# Mutating a minibinder against an Acinetobacter DUF1871 domain-containing protein

Target sequence: MNTEDKSDFFIHQLHEILLKDWDPKNIQKKPEFEDEYDSYIEDLLDIFAEENASQTQIVELLLYIEDTLSLKPNEKRAVSVADKIWQAFEEFIS

Starting minibinder, 83 residues: EEEEEEEEEEEEEEEEEEEELYRSLLKKFPGYSPKTIRETFSRFRKRMKKLKKTLNTDPESIRALIKLRLIFILEIILLFKNA

This is the structural model for those sequences.
Amino acid sequence: MNTEDKSDFFIHQLHEILLKDWDPKNIQKKPEFEDEYDSYIEDLLDIFAEENASQTQIVELLLYIEDTLSLKPNEKRAVSVADKIWQAFEEFIS
Amino acid sequence: EEEEEEEEEEEEEEEEEEEELYRSLLKKFPGYSPKTIRETFSRFRKRMKKLKKTLNTDPESIRALIKLRLIFILEIILLFKNA
Repeated sequence: MNTEDKSDFFIHQLHEILLKDWDPKNIQKKPEFEDEYDSYIEDLLDIFAEENASQTQIVELLLYIEDTLSLKPNEKRAVSVADKIWQAFEEFIS
Repeated sequence: EEEEEEEEEEEEEEEEEEEELYRSLLKKFPGYSPKTIRETFSRFRKRMKKLKKTLNTDPESIRALIKLRLIFILEIILLFKNA
């Protein structure tokens, strides 16, 4: 699989994880809002670009966003979602 | 005449935005070859410019630009991680 195909697949995985597994605004039932979380993909890429990127940074990002949105932070969900995101990242770089 | 001036101003703004992206990537990847980053950037810059010339402001066109930017950043990340 070439580099662009790997990147495209990874972006798709991140989109799906944020929308279906994280979904702190509970919007997955409303297809007109499917792009709602796409801006956060860039924030994830900022983490992955770091030499010392870690799964903990993803957890912290998700909790930070939830707080910024005035939602009650959900650590259990953030940890679970971060694990899925990290797994997808490890597949991307393998 | 006025169209030429707007085109030149738009190109200058595009070059400034692209140079800022390039500098941002150099900061994120300080141990990585600037030449490799510039070569990858030049390739994606040409695709971005082509897409912008055919764009209007509809959501589909904006999403295509965002996605191309993400793919570019991911290609750099992949090169860095495999170095």

The site on this DUF1871 domain-containing protein was mostly helical, with a hydrophobic patch (F10, I11, I41, L45, F48, A49, F92, I93) bordered by acidic residues. The binder laid its third helix across the patch, presenting L70, I73, L74, I77 and L78. Around them, binder K28, R47, R63, R67's predecessor K67 and R69 formed salt bridges with target D46, E4, D35, D8 and E42, respectively.

All structures and binding changes described here were computed, not measured. Each candidate was made by mutating the parent sequence, meaning the best binder up to that point.

## L70->D and L74->A

With L70->D and L74->A, predicted binding was far weaker. Binder L70 had rested against target I11, I41, E42 and L45, and binder L74 against target S7, F10, I11, L45 and F92. The candidate could not be placed reliably, so its contacts were unknown. Burying a carboxylate near target E42 while shrinking a neighboring side chain was a plausible cause.

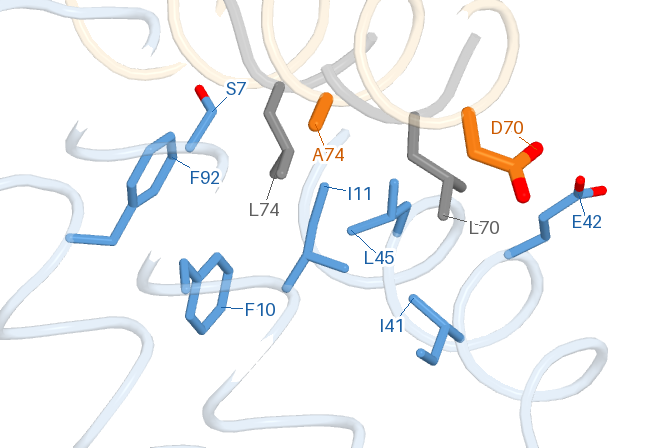
L70->D and L74->A laid onto the parent's pose, with old side chains gray, new ones orange, and target residues including I11, L45 and F92 blue. Here and below, any dashes link polar atoms that lie close in one sampled model; the discussion ignores those that don't recur across predictions.

## L70->K, I71->T and L74->M

The candidate carrying L70->K, I71->T and L74->M was a much poorer predicted binder. Both central leucines were replaced, along with an isoleucine that had touched target E4 and S7, and no trustworthy pose emerged. Although the target was acidic, the greasy surface facing binder position 70 seemed unsuited to a charge of either sign.

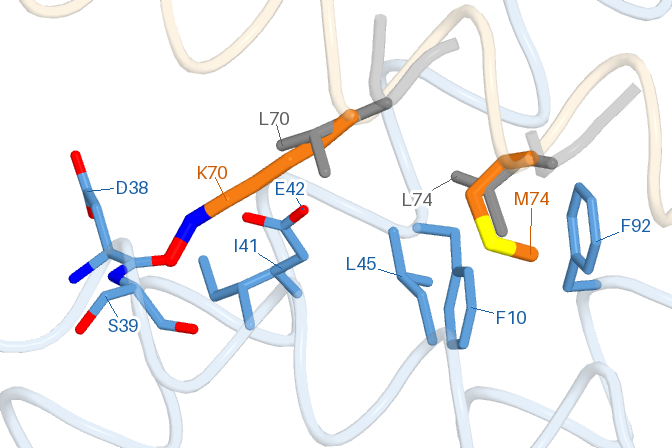
L74->M and L70->K with target residues including F10, I41, E42 and L45.

## L70->Y and F80->Q

Together, L70->Y and F80->Q were predicted to strengthen binding, and both were carried forward. Binder Y70 kept the leucine's contacts with target I11, I41, E42 and L45, and its larger ring may have covered them more fully. Binder Q80 gave up the phenylalanine's contact with target E51, while binder Y32 gained a hydrogen bond to the backbone of target A49.

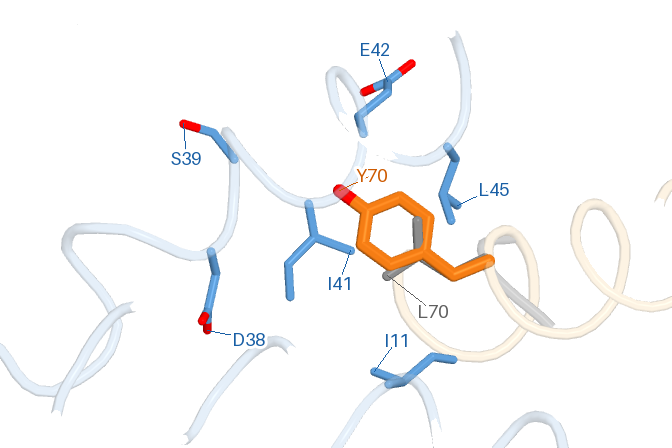
L70->Y with target I11, D38, S39, I41, E42 and L45.

## E10->T and L74->A

The pair E10->T and L74->A outperformed the parent sequence in silico and was retained. Binder position 10 had no lasting target contact in either form. Binder A74 still touched target S7, I11 and F92 but no longer reached F10 or L45. Binder Y70 gained a hydrogen bond to the target D38 backbone, and binder K28 a salt bridge with target E42.

Perhaps the small alanine let the helix settle around the bulky tyrosine. The same mutation had fared very differently beside D70, a reminder that outcomes belong to whole combinations.

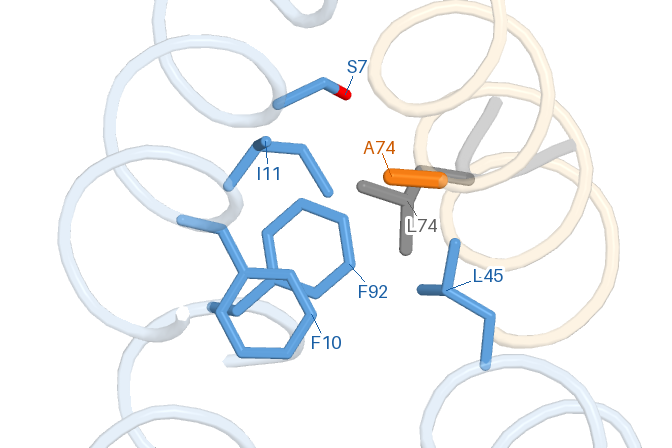
L74->A with target S7, F10, I11, L45 and F92.

## Y70->K, E75->Q and I77->N

Combining Y70->K, E75->Q and I77->N was computed to be highly unfavorable. In the parent sequence, E75 had hydrogen-bonded to target T3, and I77 had covered target L45, F48 and A49. The new pose was too uncertain to read, but making binder positions 70 and 77 charged or polar probably undermined the hydrophobic face.

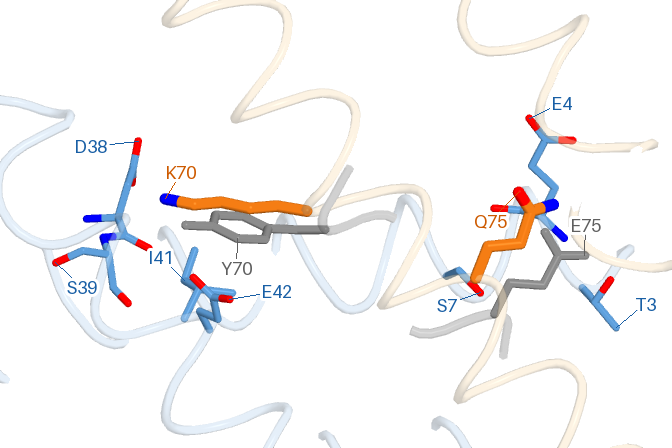
Y70->K and E75->Q laid onto the parent's pose, with target residues including T3, E4, D38 and E42.

## K35->S, R63->K and K67->R

Predicted binding was stronger with K35->S, R63->K and K67->R, and this candidate became the parent sequence. Binder K67 had by then only grazed target D8 and I11, whereas R67 formed a salt bridge with D8 and hydrogen-bonded to its backbone. Arginine's longer reach and branched donor group plausibly allowed this. At binder position 63, the salt bridge moved from target E34 to D35, while binder position 35 stayed out of contact. No mutation could be credited alone.

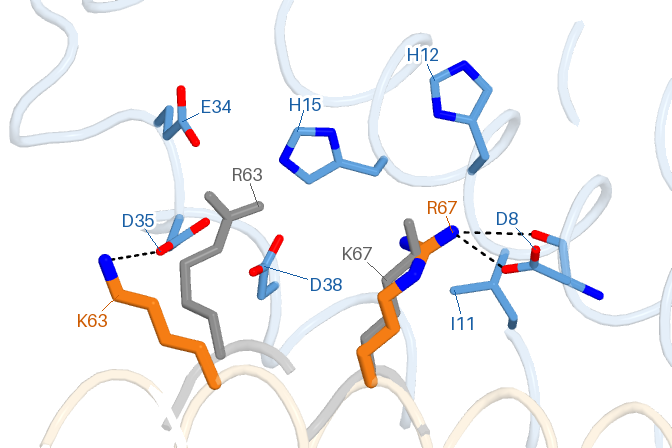
R63->K and K67->R with target residues including D8, I11, E34 and D35.

## R47->S and N82->R

R47->S with N82->R underperformed by a wide margin in silico. Binder S47 lost the salt bridge to target E4, and R82 lacked even the asparagine's faint contact with target I93. The bridge from binder R67 to target D8 also disappeared, suggesting a looser hold on the acidic start of the target chain.

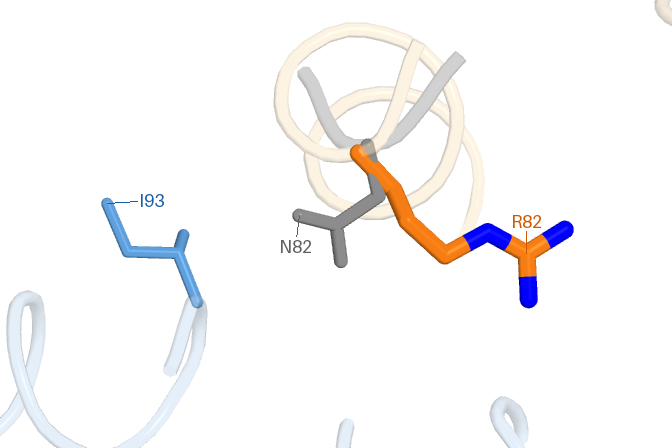
N82->R with target I93.

## F29->R and Y32->E

The loop mutations F29->R and Y32->E were predicted to weaken binding greatly. Both rings had leaned on target A49, with the tyrosine also bonding to its backbone, and neither replacement held a stable contact. Binder K28 lost its bridge to target D46 as well. Flexible charged side chains were probably poor partners for an alanine's methyl group.

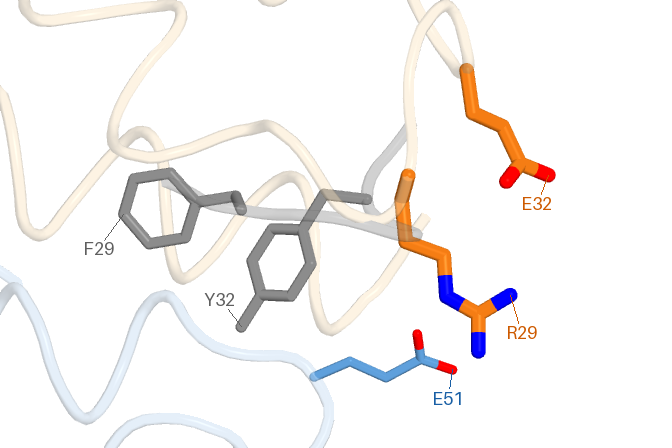
Y32->E and F29->R with target E51, the old binder laid onto the new pose.

## F44->N, R69->H and L78->N

A far poorer predicted binder resulted from F44->N, R69->H and L78->N. Binder position 44 lost its packing against target E4, and H69 only brushed target E42 where arginine had made a salt bridge. Binder N78 kept target F92 but let go of T3 and I93. Reduced packing and lost charge pairing could both have contributed.

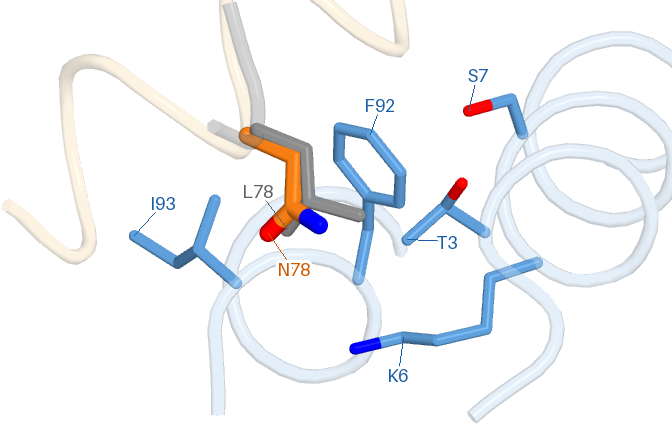
L78->N with target T3, K6, S7, F92 and I93.

## K28->E and K81->Y

K28->E and K81->Y were computed to be unfavorable. The charge reversal removed the salt bridge to target D46 and probably introduced repulsion. Binder Y81 still lay against target F89 and I93 and bonded to the backbone of target F48, but no longer to that of E50. Binder F29 and Y32 also lost interactions with target A49.

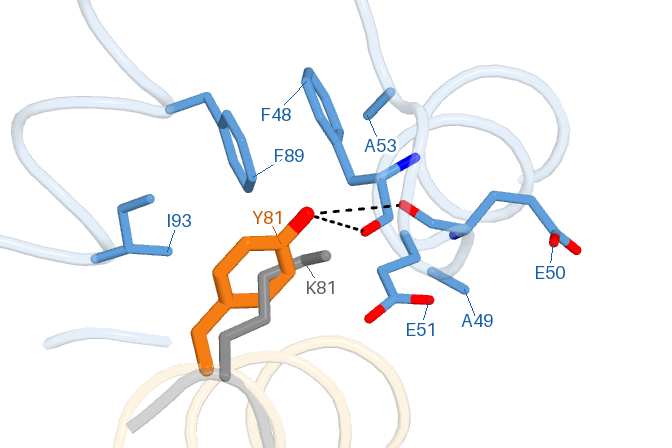
K81->Y with target residues including F48, E50, F89 and I93.

## R69->H and I77->V

Predicted binding fell sharply with R69->H and I77->V. Histidine, shorter than arginine and mostly neutral, again failed to bridge to target E42. Valine kept target F48 and A49 but no longer reached L45, and binder Y32 lost its hydrogen bond to target A49. Even the conservative trimming at position 77 may have added to the cost.

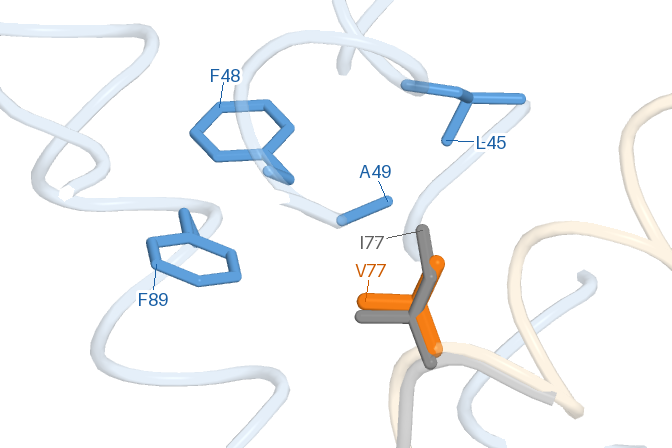
I77->V with target L45, F48, A49 and F89.

## R67->S and K81->R

The candidate with R67->S and K81->R underperformed in silico. Binder R81 reproduced the lysine's contacts, whereas S67 lost the salt bridge and backbone hydrogen bond to target D8. Binder K63 also parted from target D35. The contacts therefore pointed to position 67 as the likelier cause.

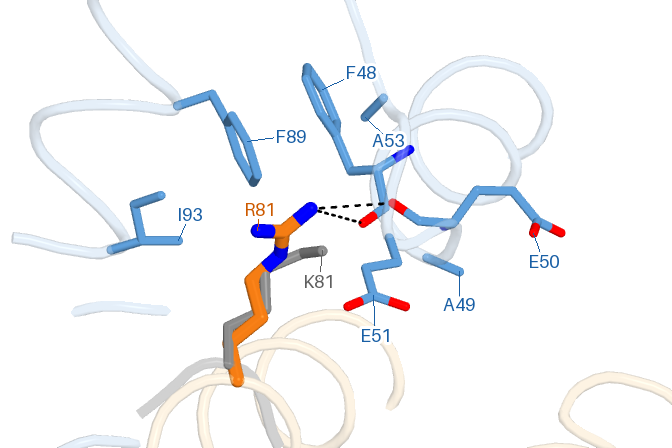
K81->R with target residues including F48, E50, F89 and I93.

## K28->S, R47->Q and K81->R

K28->S, R47->Q and K81->R made predicted binding weaker. Binder S28 no longer reached target D46, and Q47 held target E4 by a hydrogen bond in place of a salt bridge. Binder R81 again preserved the earlier contacts. Neutral polar groups apparently could not stand in for positive charges at this acidic border.

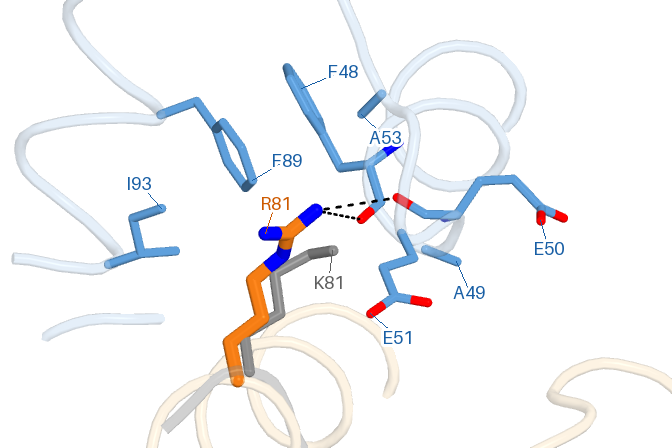
K81->R with target residues including F48, A49, E50 and E51.

## R67->W and I71->Y

Introducing R67->W and I71->Y was computed to be strongly unfavorable. Binder W67 traded its bonds to target D8 for contacts with target I11, H12, H15 and D38. Binder Y71 left target S7 and hydrogen-bonded to H12. Meanwhile, binder F44 and A74 lost touch with target E4 and F92, respectively. The large rings may have shifted the binder, making new contacts at the expense of more useful ones.

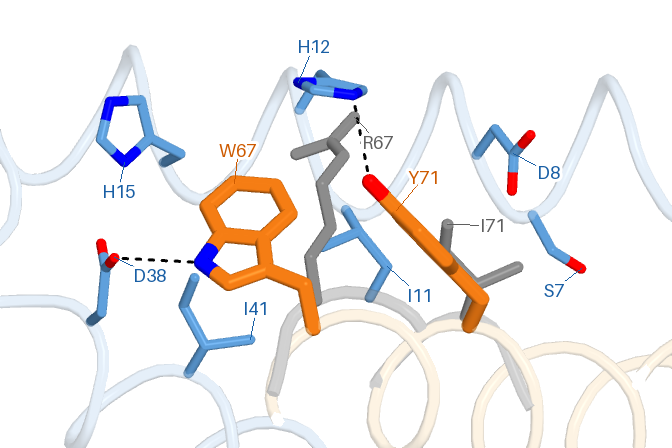
R67->W and I71->Y with target residues including D8, I11, H12, H15 and D38.

## K52->I and I62->R

K52->I and I62->R gave a better predicted binder, which became the parent sequence. Neither position made a persistent contact with the target before or after, although binder K63 gained a salt bridge with target E34. Any effect was presumably indirect, and the contacts did not clearly explain it.

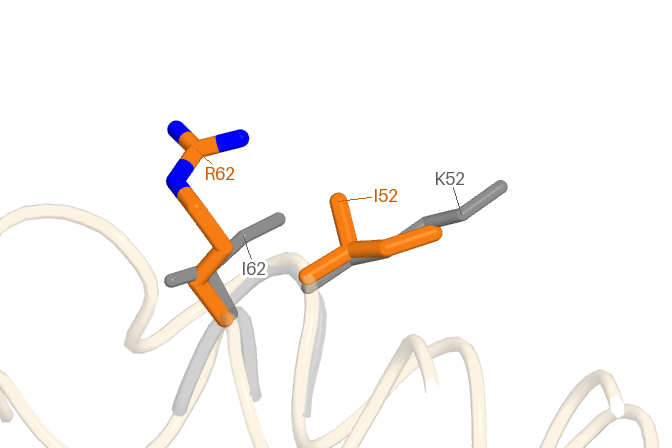
K52->I and I62->R, with no target residue close enough to be drawn.

## F44->H and E75->M

F44->H and E75->M were predicted to weaken binding. Binder H44 stayed against target E4 and added a hydrogen bond to it. Binder M75 rested on target T3 and E4 but lost the glutamate's side-chain hydrogen bonds to T3, S7 and the E4 backbone. Binder R43 lost its bridge to target E4, and the binder loop loosened from target A49. Gains elsewhere, including a bridge from binder K28 to target E42, apparently did not compensate.

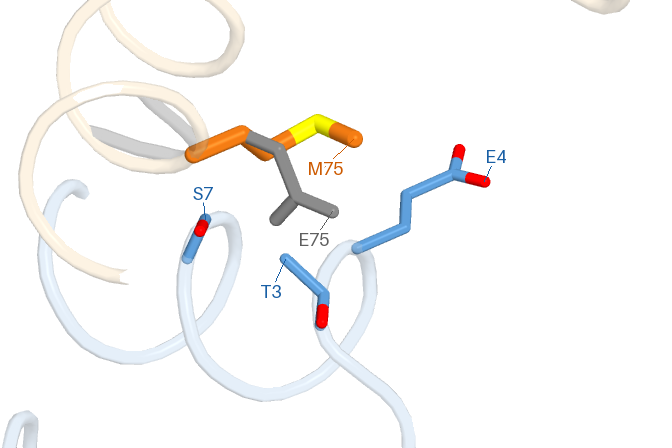
E75->M with target T3, E4 and S7.

## I73->T and E75->M

With I73->T and E75->M, the candidate underperformed severely in silico. Methionine again removed the glutamate's side-chain hydrogen bonds. Binder T73 still touched target L45, though threonine offers less hydrophobic surface than isoleucine. Binder Y32 lost its hydrogen bond to target A49, and K63 its bridge to target D35. The steeper drop hinted at a cost from T73, but neither mutation was tested alone.

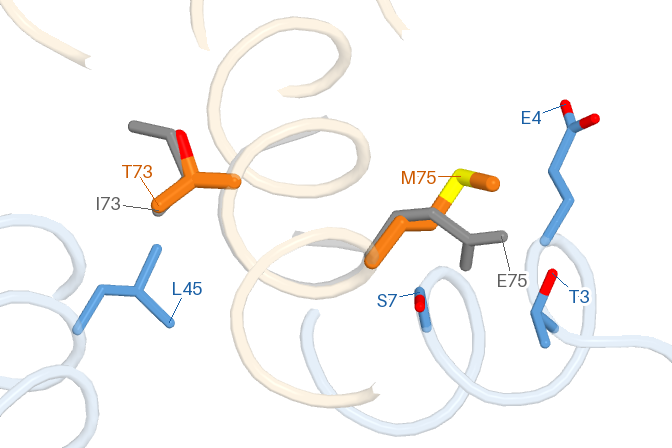
E75->M and I73->T with target T3, E4, S7 and L45.

## The resulting design

The best design carried E10->T, K35->S, K52->I, I62->R, R63->K, K67->R, L70->Y, L74->A and F80->Q. It was a far better predicted binder than the starting sequence, and its interface was modelled with confidence.

Final sequence: EEEEEEEEETEEEEEEEEEELYRSLLKKFPGYSPSTIRETFSRFRKRMKKLIKTLNTDPESRKALIRLRYIFIAEIILLQKNA

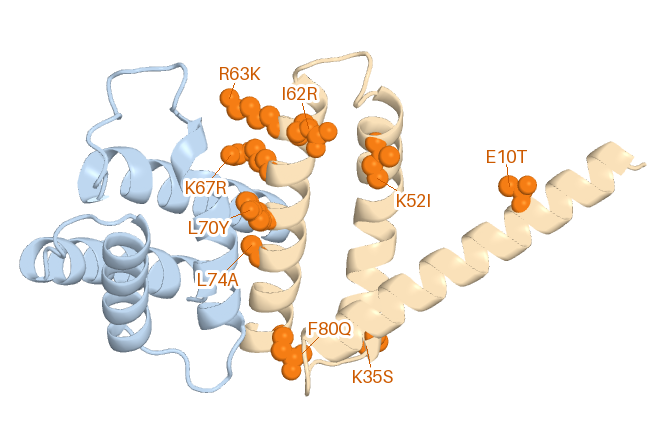
The whole final complex, with the target pale blue, the binder pale orange, and side chains that differ from the start as orange spheres.

## What this target wants from a binder

The predictions favored a hydrophobic face on the binder's third helix. Y70 covered target I11, I41 and L45, supported by binder I71, I73, I77 and L78, and a small alanine sufficed at position 74 alongside the tyrosine. Aromatic binder residues F29 and Y32 extended this face to target A49.

Around that center, the predictions favored long, positive side chains: binder K28 for target D46, R43 and R47 for E4, K63 for E34 and D35, R67 for D8, and R69 for E42. Binder E75 supplied hydrogen bonds to target T3 and S7, and binder K81 to the backbone of target F48 and E50.

Because mutations came in groups, the cautions are inferences. The predictions argued against a charge at binder position 70, smaller or polar residues at 73, 77 and 78, charges replacing the loop aromatics, large rings at 67 and 71 together, methionine at 75, and removal of the positive residues that paired with the target's acidic border.